# Reading an interface: a nanobody against a DUF3151 domain-containing protein

The target is a DUF3151 domain-containing protein from unclassified Streptomyces, and the binder is a nanobody. Residues are numbered sequentially along each chain as shown.

Target sequence: MAIHQNLLGDVPPTHLPEEPEPRELLASGTPATEVAAKFPASSLPWALLADESFEAGDPVASYAYARTGYHRGLDALRRNGWKGHGPVPWEHEPNRGFLRALHALARAAQAIGETEEYERCSDFLRDSSPTAAQTLG

Starting binder sequence: QVQLQESGGGLVQAGGSLRLSCAASGSKSKFFYQGWYRQAPGKLRELVAAINYVGIIFYADSVKGRFTISRDNAKNTVYLQMNSLKAEDTAVYYCNAREYDGGKQEDYWGQGTQVTVSS

Predicted structure:
Amino acid sequence: MAIHQNLLGDVPPTHLPEEPEPRELLASGTPATEVAAKFPASSLPWALLADESFEAGDPVASYAYARTGYHRGLDALRRNGWKGHGPVPWEHEPNRGFLRALHALARAAQAIGETEEYERCSDFLRDSSPTAAQTLG
Amino acid sequence: QVQLQESGGGLVQAGGSLRLSCAASGSKSKFFYQGWYRQAPGKLRELVAAINYVGIIFYADSVKGRFTISRDNAKNTVYLQMNSLKAEDTAVYYCNAREYDGGKQEDYWGQGTQVTVSS
């Protein structure tokens, strides 16, 4: 009856598809605002805008950008077999846009005093990827 | 206010190596993009390698496998390790960095460092 740890792995990880065009544009210096406009369904440009706005001292703008990237990521996860829970591994690089957006949302929620949302997003991040929670923060 | 200082250029034989450094001073926040560009006489400036805030790296096809970009956040310095150098790598190499200052994107350039690869 040892099912080889299958009980712990019964929910398979969700692996989002690669997004080579937005990734290359961001890597080669296209501003995140332009990439978000061109690829609005991609979480990563929105997550970067959230990081940039937070660094600039505007947590409300950061919240808005993070919320956008988070929901776009949820849409993509659902299209790729995610059942509302289960692993979304940080080790799979295409998942990082969603995980960064979720982290940014927790951070912005905390900054504006939305404690319940901060806690929900923090728990969700840890449940989705302990590695992401440790790496981001 | 932000100043970028390149170093490490020089004359090297084909097949050789150089390591360029770009040290930043005067920054009030983290750079969200740092890149190396080059310009040979009579040619347009071209992006060679870049690293963004989240660690995504770009290399031009002409340098893939030979050049490596890296960053030392503690020293606020970005490096370009250039191996297996070829004559066509001869150019002035420029460091570029971008940050927010007061909610506004700012774009900074170094003065450049000459790399000359002899055959």
């Amino acid at each position: 009856m040892a099912i080889h740890q299958n009980l712990l792995g019964d929910v398979p990880p969700t692996h989002l598809p690669e997004e080579p065009e937005p990734r290359e544009l961001l890597a080669s210096g296209t501003p995140a605002t332009e990439v978000a406009a061109k690829f609005p369904a991609s979480s990563l440009p929105w997550a970067l805008l959230a990081d940039e706005s937070f660094e600039a001292g505007d947590p409300v703008a950061s919240y808005a950008y993070a919320r956008t990237g988070y929901h776009r990521g949820l849409d993509a996860l659902r299209r790729n077999g995610w059942k509302g829970h289960g692993p979304v591994p940080w080790e799979h690089e295409p998942n990082r846009g969603f995980l960064r957006a979720l982290h940014a949302l927790a951070r912005a929620a905390q900054a504006i005093g939305e404690t319940e949302e901060y806690e929900r997003c923090s728990d969700f991040l840890r449940d989705s990827s302990p590695t992401a929670a440790q790496t981001l923060g | 206010q932000v100043q970028l200082q390149e170093s490490g250029g020089g004359l090297v034989q084909a097949g050789g190596s150089l390591r360029l450094s770009c040290a930043a001073s005067g920054s009030k926040s983290k750079f969200f993009y740092q890149g190396w560009y080059r310009q040979a006489p009579g040619k347009l400036r071209e992006l060679v390698a870049a690293i963004n805030y989240v660690g995504i790296i770009f290399y031009a096809d002409s340098v893939k496998g030979r050049f490596t970009i890296s960053r030392d956040n503690a020293k606020n310095t970005v490096y370009l390790q250039m191996n297996s150098l070829k004559a066509e790598d001869t150019a002035v190499y420029y460091c570029n960095a971008r940050e927010y200052d007061g909610g506004k994107q700012e774009d900074y350039w170094g003065q450049g460092t000459q790399v000359t690869v002899s055959s």

Every structure and binding outcome here is computed, not measured.

## The site

The target surface is mostly helical, with Arg23, Glu24, Ala27, Ser28, Leu44, Leu48, Glu52 and Arg100 on helices and Gly29, Thr30 and Pro31 in a loop. It mixes small residues, greasy leucines and charges.

In the starting design, the binder's Tyr33 (CDR1) rests on the target's Ser28 and Gly29. From CDR2, Tyr53 touches Asp51, Val54 meets Leu48 and Arg100, Ile56 covers Arg23 and Ala27, and Phe58 lies against Glu24, Ala27 and Ser28. From CDR3, Arg98 hydrogen-bonds to the backbone of Gly29, and Tyr100 hydrogen-bonds to Glu52. Framework Leu47 touches Ser28.

Each round below alters the best design so far. Try to predict the answer before reading on.

## Round 1: lysine 30 to tyrosine, tyrosine 33 to tryptophan, tyrosine 53 to phenylalanine, tyrosine 100 to phenylalanine

What happens when all three CDRs of the starting design become more aromatic or less polar?

Result: The four substitutions together are predicted to weaken binding, so the starting design stays in place. Lys30 had only a marginal contact with the target's Glu55, while the three tyrosines held Ser28, Gly29, Asp51 and Glu52. The model no longer places the variant reliably. Phenylalanine 100 lacks the hydroxyl needed for a side-chain hydrogen bond to Glu52, which may contribute.

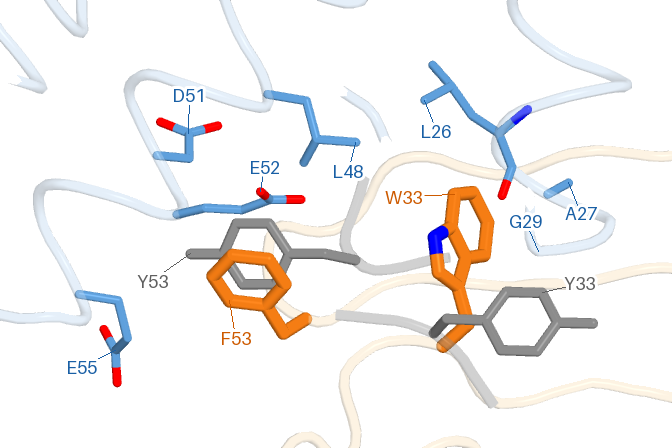
Close-up of tyrosine 53 to phenylalanine and tyrosine 33 to tryptophan near the target's Gly29, Leu48 and Glu52, with the old side chains gray, the new ones orange and the target's residues blue. Only one of the repeated predictions is pictured each time, with dashes for its possible hydrogen bonds; the text goes by what most predictions agree on, which may be fewer bonds.

## Round 2: isoleucine 56 to valine, tyrosine 100 to phenylalanine

Can the starting design tolerate a slightly smaller CDR2 side chain and the loss of one CDR3 hydroxyl?

Result: This pair is a far poorer predicted binder, and the starting design is kept. Ile56 had covered the target's Arg23 and Ala27, and Tyr100 had bonded to Glu52; the variant has no dependable pose. Losing the hydroxyl at 100 is again a possible cause, but the pair does not separate the two effects.

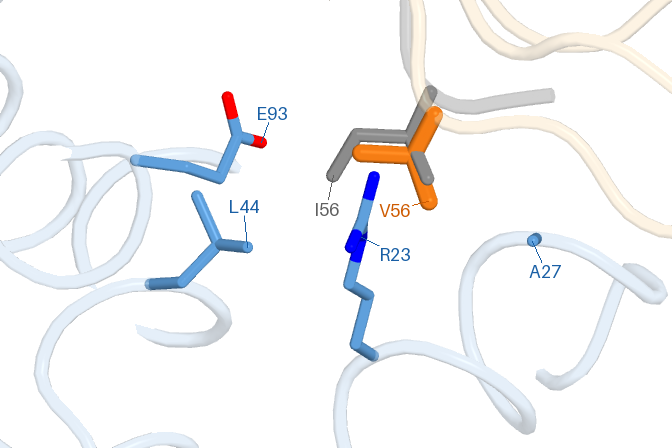
Close-up of isoleucine 56 to valine near the target's Arg23, Ala27 and Leu44.

## Round 3: tyrosine 33 to serine

What if the large aromatic ring in CDR1 of the starting design is replaced by a very small polar side chain?

Result: Computed binding goes up by a large margin, and this variant becomes the best design so far. Tyr33 had rested on the target's Ser28 and Gly29; Ser33 touches Ser28 and hydrogen-bonds to its backbone. The whole pose shifts. Phe32 now meets Gly29, Leu47 trades Ser28 for Glu24, and Ala50 reaches Ala27, while Tyr53 leaves Asp51 and Val54 stops packing on Arg100. The smaller side chain probably permits this closer arrangement.

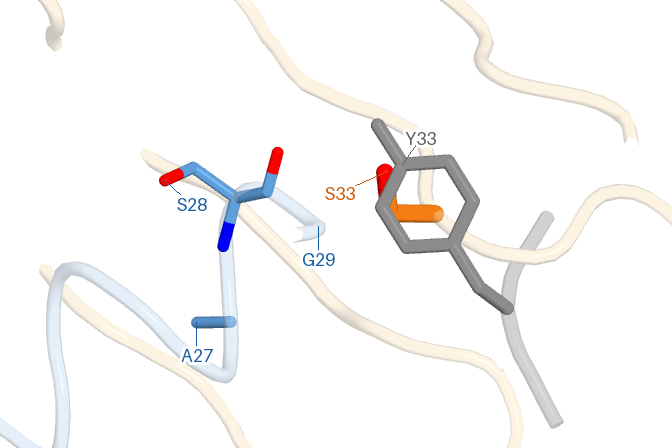
Close-up of tyrosine 33 to serine near the target's Ala27, Ser28 and Gly29.

## Round 4: arginine 98 to lysine

Does it matter which positively charged side chain sits at this CDR3 position?

Result: Predicted binding is essentially unchanged, so the serine 33 design is retained. Arg98 hydrogen-bonded to the backbone of the target's Gly29; Lys98 bonds to that of Ser28 instead and touches both residues. Ser33 moves its own bond from the backbone of Ser28 to that of Ala27. The shared positive charge and ability to hydrogen-bond may explain why the exchange is neutral.

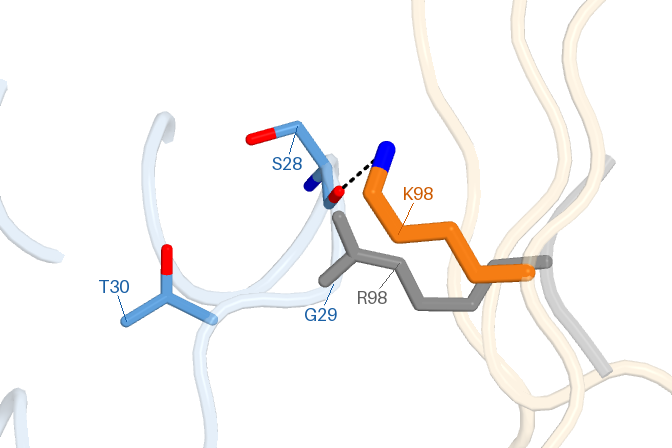
Close-up of arginine 98 to lysine near the target's Ser28, Gly29 and Thr30.

## Round 5: serine 33 to glutamine, valine 54 to glutamate, isoleucine 56 to methionine, isoleucine 57 to glutamine

Can CDR1 and CDR2 take longer and more polar side chains together?

Result: The combination underperforms badly in silico and is not carried forward. Before it, Ser33 bonded to the backbone of the target's Ser28, Val54 packed on Leu48, and Ile56 covered Ala27, Leu44 and Leu48. The backbones of Val54 and Ile57 bonded to Arg100 and Arg23. None of this is confidently retained. A charged glutamate is likely a poor substitute for valine against Leu48, though its share of the loss is unknown.

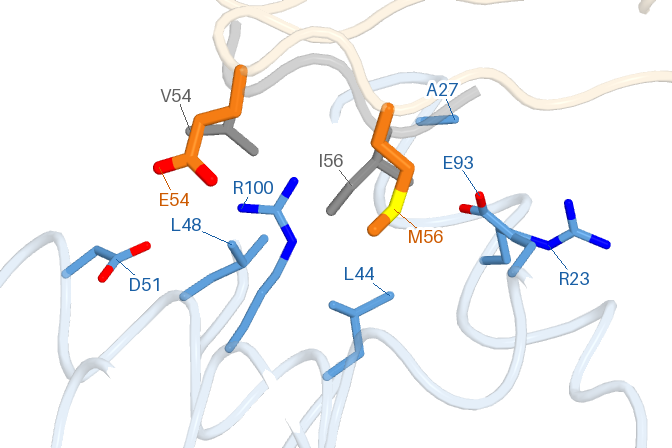
Close-up of isoleucine 56 to methionine and valine 54 to glutamate, laid onto the earlier design's pose, near the target's Leu44, Leu48 and Arg100.

## Round 6: valine 54 to lysine, isoleucine 56 to methionine, phenylalanine 58 to tyrosine, tyrosine 100 to tryptophan

Would a positive charge in CDR2, alongside three other changes, improve the fit?

Result: This set is predicted to impair binding, and the best design so far stands. Yet Lys54 gains salt bridges with the target's Asp51 and Glu55 and keeps touching Leu48, although the backbone bond to Arg100 goes. Met56 swaps Ala27 for Leu26, Tyr58 keeps Glu24 but leaves Arg23, and Trp100 bonds to the backbone of Gly29 and packs against Pro31. These contacts do not explain the decline.

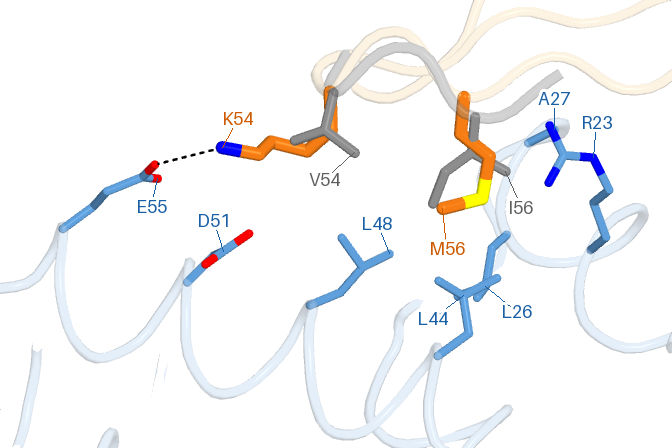
Close-up of isoleucine 56 to methionine and valine 54 to lysine near the target's Leu48, Asp51 and Glu55.

## Round 7: tyrosine 53 to arginine, isoleucine 56 to leucine, isoleucine 57 to leucine, phenylalanine 58 to leucine

How does CDR2 fare with an arginine and three leucines?

Result: Computed binding goes down sharply, leaving the serine 33 design in the lead. Tyr53 had hydrogen-bonded to the target's Glu52; Arg53 makes only slight contact with Glu52 and Glu55. Leu56 keeps its old contacts and adds Leu26, Leu57 keeps the backbone bond to Arg23, and Leu58 exchanges Arg23 for Ala27. Elsewhere, Leu47 loses Glu24 and Ala50 loses Ser28. The missing tyrosine bond may matter, but four changes are mixed here.

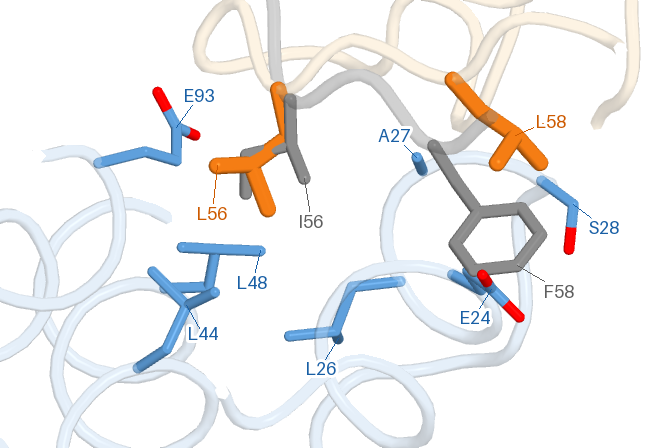
Close-up of isoleucine 56 to leucine and phenylalanine 58 to leucine near the target's Glu24, Ala27 and Leu44.

## Round 8: phenylalanine 32 to leucine, isoleucine 51 to tyrosine, asparagine 52 to phenylalanine, arginine 98 to aspartate

Can the loops absorb a new set of sizes, polarities and charges?

Result: The variant is a much poorer predicted binder and is set aside. Phe32 had touched the target's Gly29, Asn52 had bonded to the backbone of Leu26 while packing on Leu26 and Ala27, and Arg98 had bonded to the backbone of Gly29. Ile51 contributed little. No trustworthy pose remains. Phenylalanine cannot supply asparagine's side-chain hydrogen bond, one plausible cost among several.

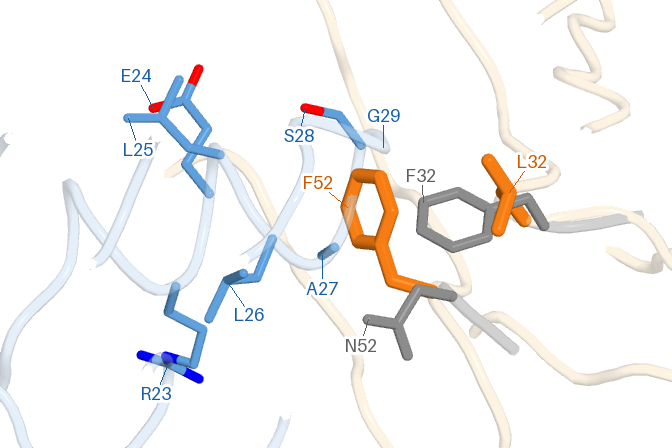
Close-up of asparagine 52 to phenylalanine and phenylalanine 32 to leucine, laid onto the earlier design's pose, near the target's Leu26, Ala27 and Gly29.

## Round 9: serine 33 to methionine

Would a longer, greasy side chain do better at this CDR1 position?

Result: Alone, this substitution is predicted to weaken binding greatly, so serine stays. Ser33 had touched the target's Ser28 and bonded to its backbone; with Met33 the model finds no reliable placement. Methionine's extra bulk is a likely problem in the current pose.

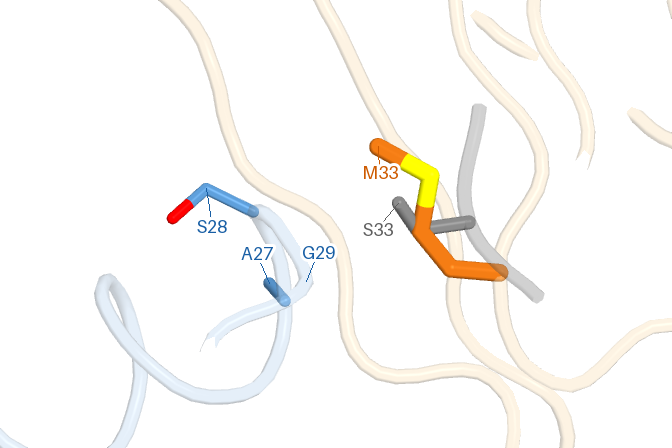
Close-up of serine 33 to methionine near the target's Ala27, Ser28 and Gly29.

## Round 10: asparagine 52 to lysine

Can a long, positively charged side chain replace asparagine in CDR2?

Result: It underperforms by a wide margin in silico, and Asn52 is kept. That asparagine bonded to the backbone of the target's Leu26 and packed on Leu26 and Ala27, contacts the variant does not confidently preserve. Lysine's greater length and charge may suit this spot poorly.

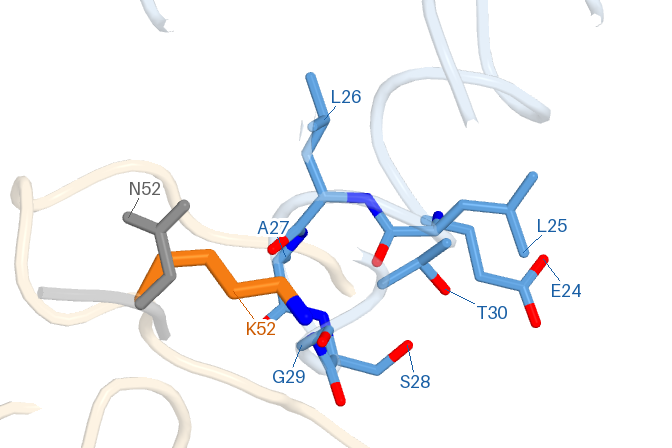
Close-up of asparagine 52 to lysine, laid onto the earlier design's pose, near the target's Leu26, Ala27 and Ser28.

## Round 11: asparagine 52 to tyrosine

Is an aromatic side chain with a hydroxyl a better replacement at the same position?

Result: No; computed binding again falls steeply, and the best design so far does not change. The same contacts with the target's Leu26 and Ala27 are at stake, and the predicted pose is again unreliable. Tyrosine can hydrogen-bond, so its much larger size is the likelier difficulty.

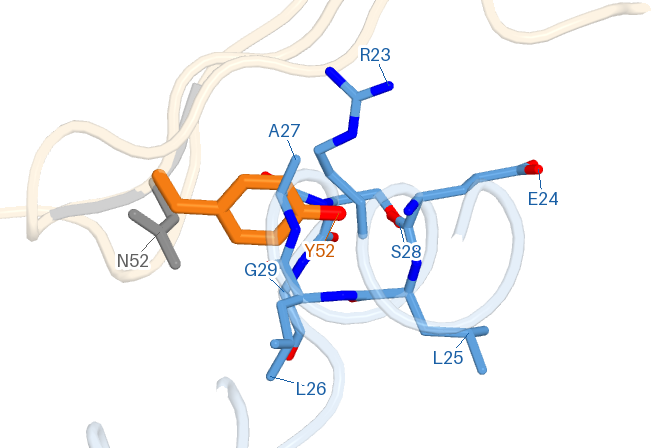
Close-up of asparagine 52 to tyrosine, laid onto the earlier design's pose, near the target's Leu26, Ala27 and Gly29.

## Round 12: phenylalanine 32 to leucine, serine 33 to arginine, isoleucine 56 to lysine, tyrosine 100 to threonine

What do two new positive charges and two smaller side chains do together?

Result: They are predicted to impair binding severely, and none is adopted. Phe32 had met the target's Gly29, Ser33 had bonded to the backbone of Ser28, Ile56 had covered Ala27, Leu44 and Leu48, and Tyr100 had lightly touched Gly29 and Pro31. The new pose is too uncertain to interpret. Placing lysine's charge among those greasy residues is probably unfavorable, but it is not tested alone here.

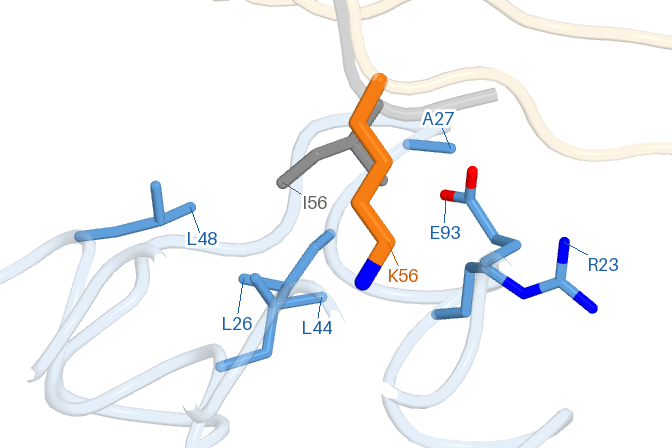
Close-up of isoleucine 56 to lysine, laid onto the earlier design's pose, near the target's Ala27, Leu44 and Leu48.

## Round 13: phenylalanine 32 to histidine, serine 33 to phenylalanine, asparagine 52 to tyrosine, valine 54 to tryptophan

Could several ring-bearing side chains work together where single ones might not?

Result: This group is a far poorer predicted binder, so the serine 33 design remains. The contacts at risk are Phe32 with the target's Gly29, Ser33 with Ser28, Asn52 with Leu26 and Ala27, and Val54 with Leu48 and Arg100. No confident arrangement replaces them. Tyrosine 52 was already strongly unfavorable alone, so its bulk plausibly contributes; the other three remain unresolved.

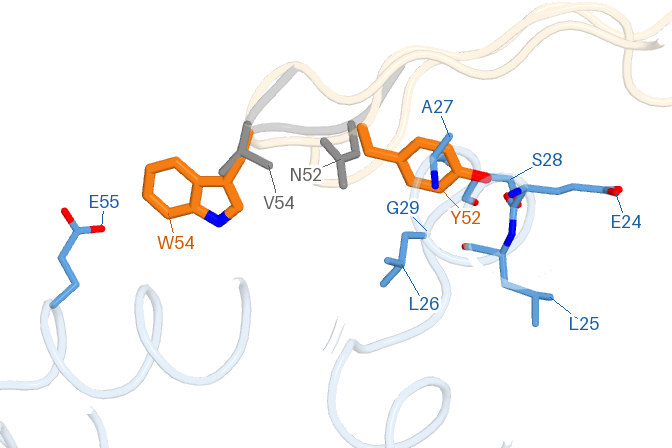
Close-up of asparagine 52 to tyrosine and valine 54 to tryptophan, laid onto the earlier design's pose, near the target's Leu26, Ala27 and Glu55.

## Round 14: serine 33 to threonine

Threonine keeps serine's hydroxyl and adds one methyl group. Is that a safe exchange?

Result: It is predicted to weaken binding by a large amount, and Ser33 stays. The earlier contact and hydrogen bond with the target's Ser28 are not dependably reproduced. Because the hydroxyl is still present, the added bulk is the likelier cause, which suggests little spare room.

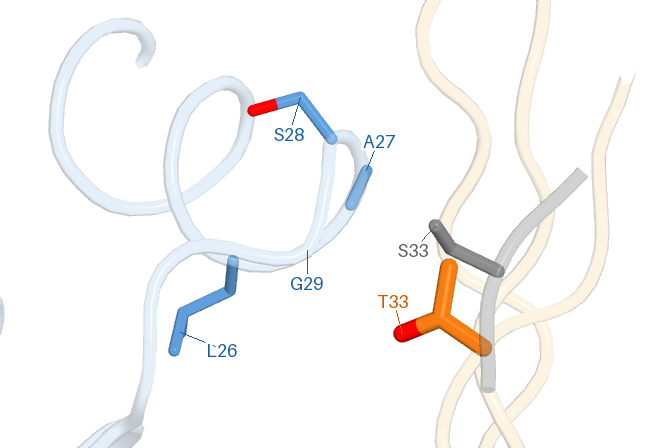
Close-up of serine 33 to threonine near the target's Ala27, Ser28 and Gly29.

## Round 15: phenylalanine 32 to tyrosine, glycine 55 to aspartate

What follows from adding a hydroxyl in CDR1 and a negative charge in CDR2?

Result: The pair outperforms its parent in silico and becomes the best design so far. Phe32 had touched only the target's Gly29; Tyr32 also meets Pro31 and hydrogen-bonds to Glu52 and to the backbone of Ala32. Position 55 has no steady contact before or after. Tyrosine's added polarity is a reasonable explanation, though the two changes are not separated.

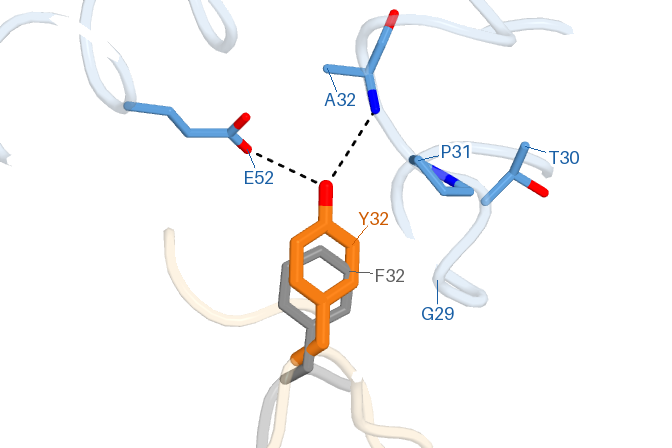
Close-up of phenylalanine 32 to tyrosine near the target's Gly29, Ala32 and Glu52.

## Round 16: glutamine 34 to threonine, valine 54 to alanine, arginine 98 to lysine, aspartate 107 to glutamate

Can four modest exchanges add anything to the tyrosine 32 design?

Result: Together they are predicted to strengthen binding, and all four are carried forward. Val54 had packed on the target's Leu48; Ala54 instead has a backbone hydrogen bond to Arg100. Arg98 had touched Gly29, and Lys98 keeps that contact while bonding to the backbone of Ser28. Ser33 shifts its bond from the backbone of Ser28 to that of Ala27, and Ile56 leaves Leu48. Positions 34 and 107 lack steady contacts. The new lysine bond may help, but no single change earns the credit.

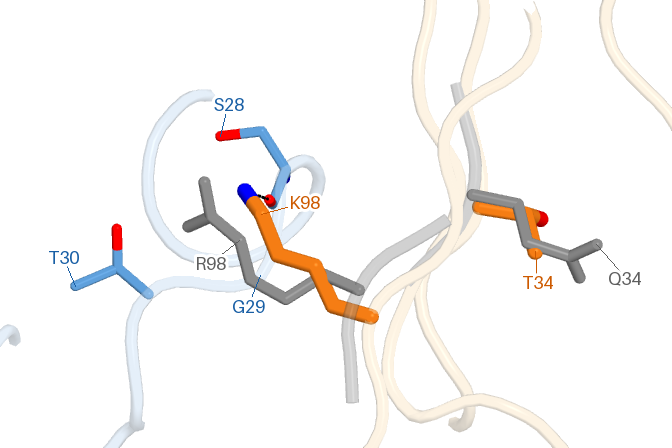
Close-up of arginine 98 to lysine and glutamine 34 to threonine near the target's Ser28, Gly29 and Thr30.

## Round 17: isoleucine 56 to glutamate

Will a negative charge work in the middle of CDR2's greasy contact?

Result: Computed binding drops dramatically, so Ile56 is retained. It had packed on the target's Ala27 and Leu44, and the variant's pose cannot be trusted. A charged side chain is likely a poor match for these nonpolar neighbors.

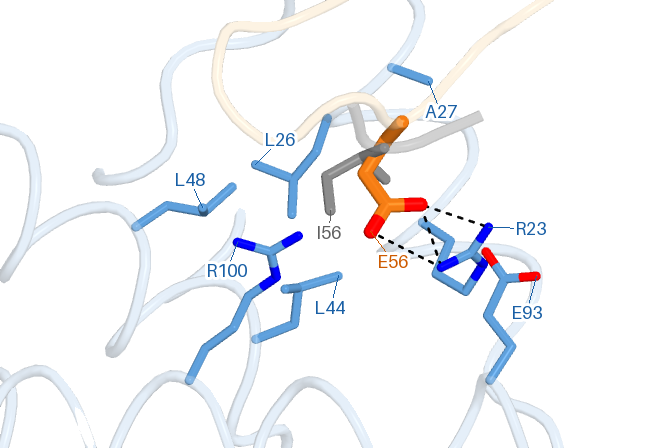
Close-up of isoleucine 56 to glutamate near the target's Ala27, Leu44 and Leu48.

## Round 18: isoleucine 56 to valine, phenylalanine 58 to tyrosine

Are these two conservative CDR2 exchanges better, worse or neutral?

Result: The pair is predicted to bind about as well as its parent, which remains the best design so far. Val56 keeps the target's Ala27 and Leu44 and adds Arg23, while Tyr58 still packs on Glu24, as Phe58 did. Similar greasy and aromatic character probably accounts for the small effect.

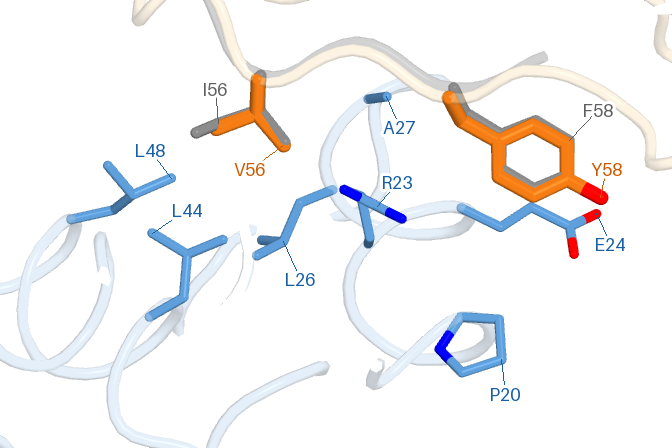
Close-up of isoleucine 56 to valine and phenylalanine 58 to tyrosine near the target's Arg23, Glu24 and Leu44.

## The overall best design

The overall best is the design from round 16, a far better predicted binder than the starting design, with a confidently modelled interface.

Final binder sequence: QVQLQESGGGLVQAGGSLRLSCAASGSKSKFYSTGWYRQAPGKLRELVAAINYADIIFYADSVKGRFTISRDNAKNTVYLQMNSLKAEDTAVYYCNAKEYDGGKQEEYWGQGTQVTVSS

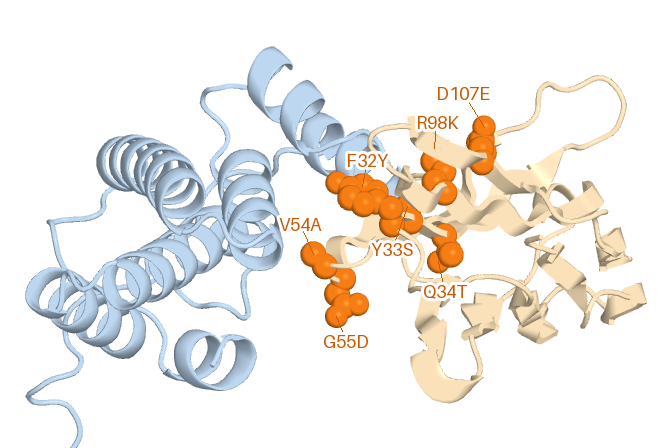
The whole final complex, with the target pale blue, the binder pale orange and the side chains that differ from the start shown as orange spheres.

## What this target wants from a binder

The predictions favor a small, polar side chain at binder position 33. Serine does best beside the target's Ala27 and Ser28, while threonine and methionine each fail alone. Position 52 favors asparagine, which bonds to the backbone of Leu26; lysine and tyrosine are both strongly unfavorable there.

Position 56 favors a greasy, branched side chain against Ala27 and Leu44. Isoleucine serves well, and valine is tolerated alongside tyrosine 58. Glutamate is the clear warning against charge, and lysine appears only in a failed group.

Other lessons are less certain because changes came together. Tyrosine looks favorable at 32, where it reaches Glu52 and the backbone of Ala32. Tyrosine also seems worth keeping at 53 and 100, since every set replacing either one does worse. Position 98 accepts arginine or lysine near Ser28 and Gly29; aspartate appears only in a failed group. Position 58 accepts phenylalanine or tyrosine beside Glu24. Alanine at 54 belongs to a successful set, whereas the sets with glutamate, lysine or tryptophan there do worse.

Overall, the predictions favor close fit over bulk around Ala27 and Ser28, greasy contact near Leu44, and well-placed polar groups along the Ser28 to Ala32 stretch. They also caution that added contacts, even salt bridges, do not guarantee a better predicted binder.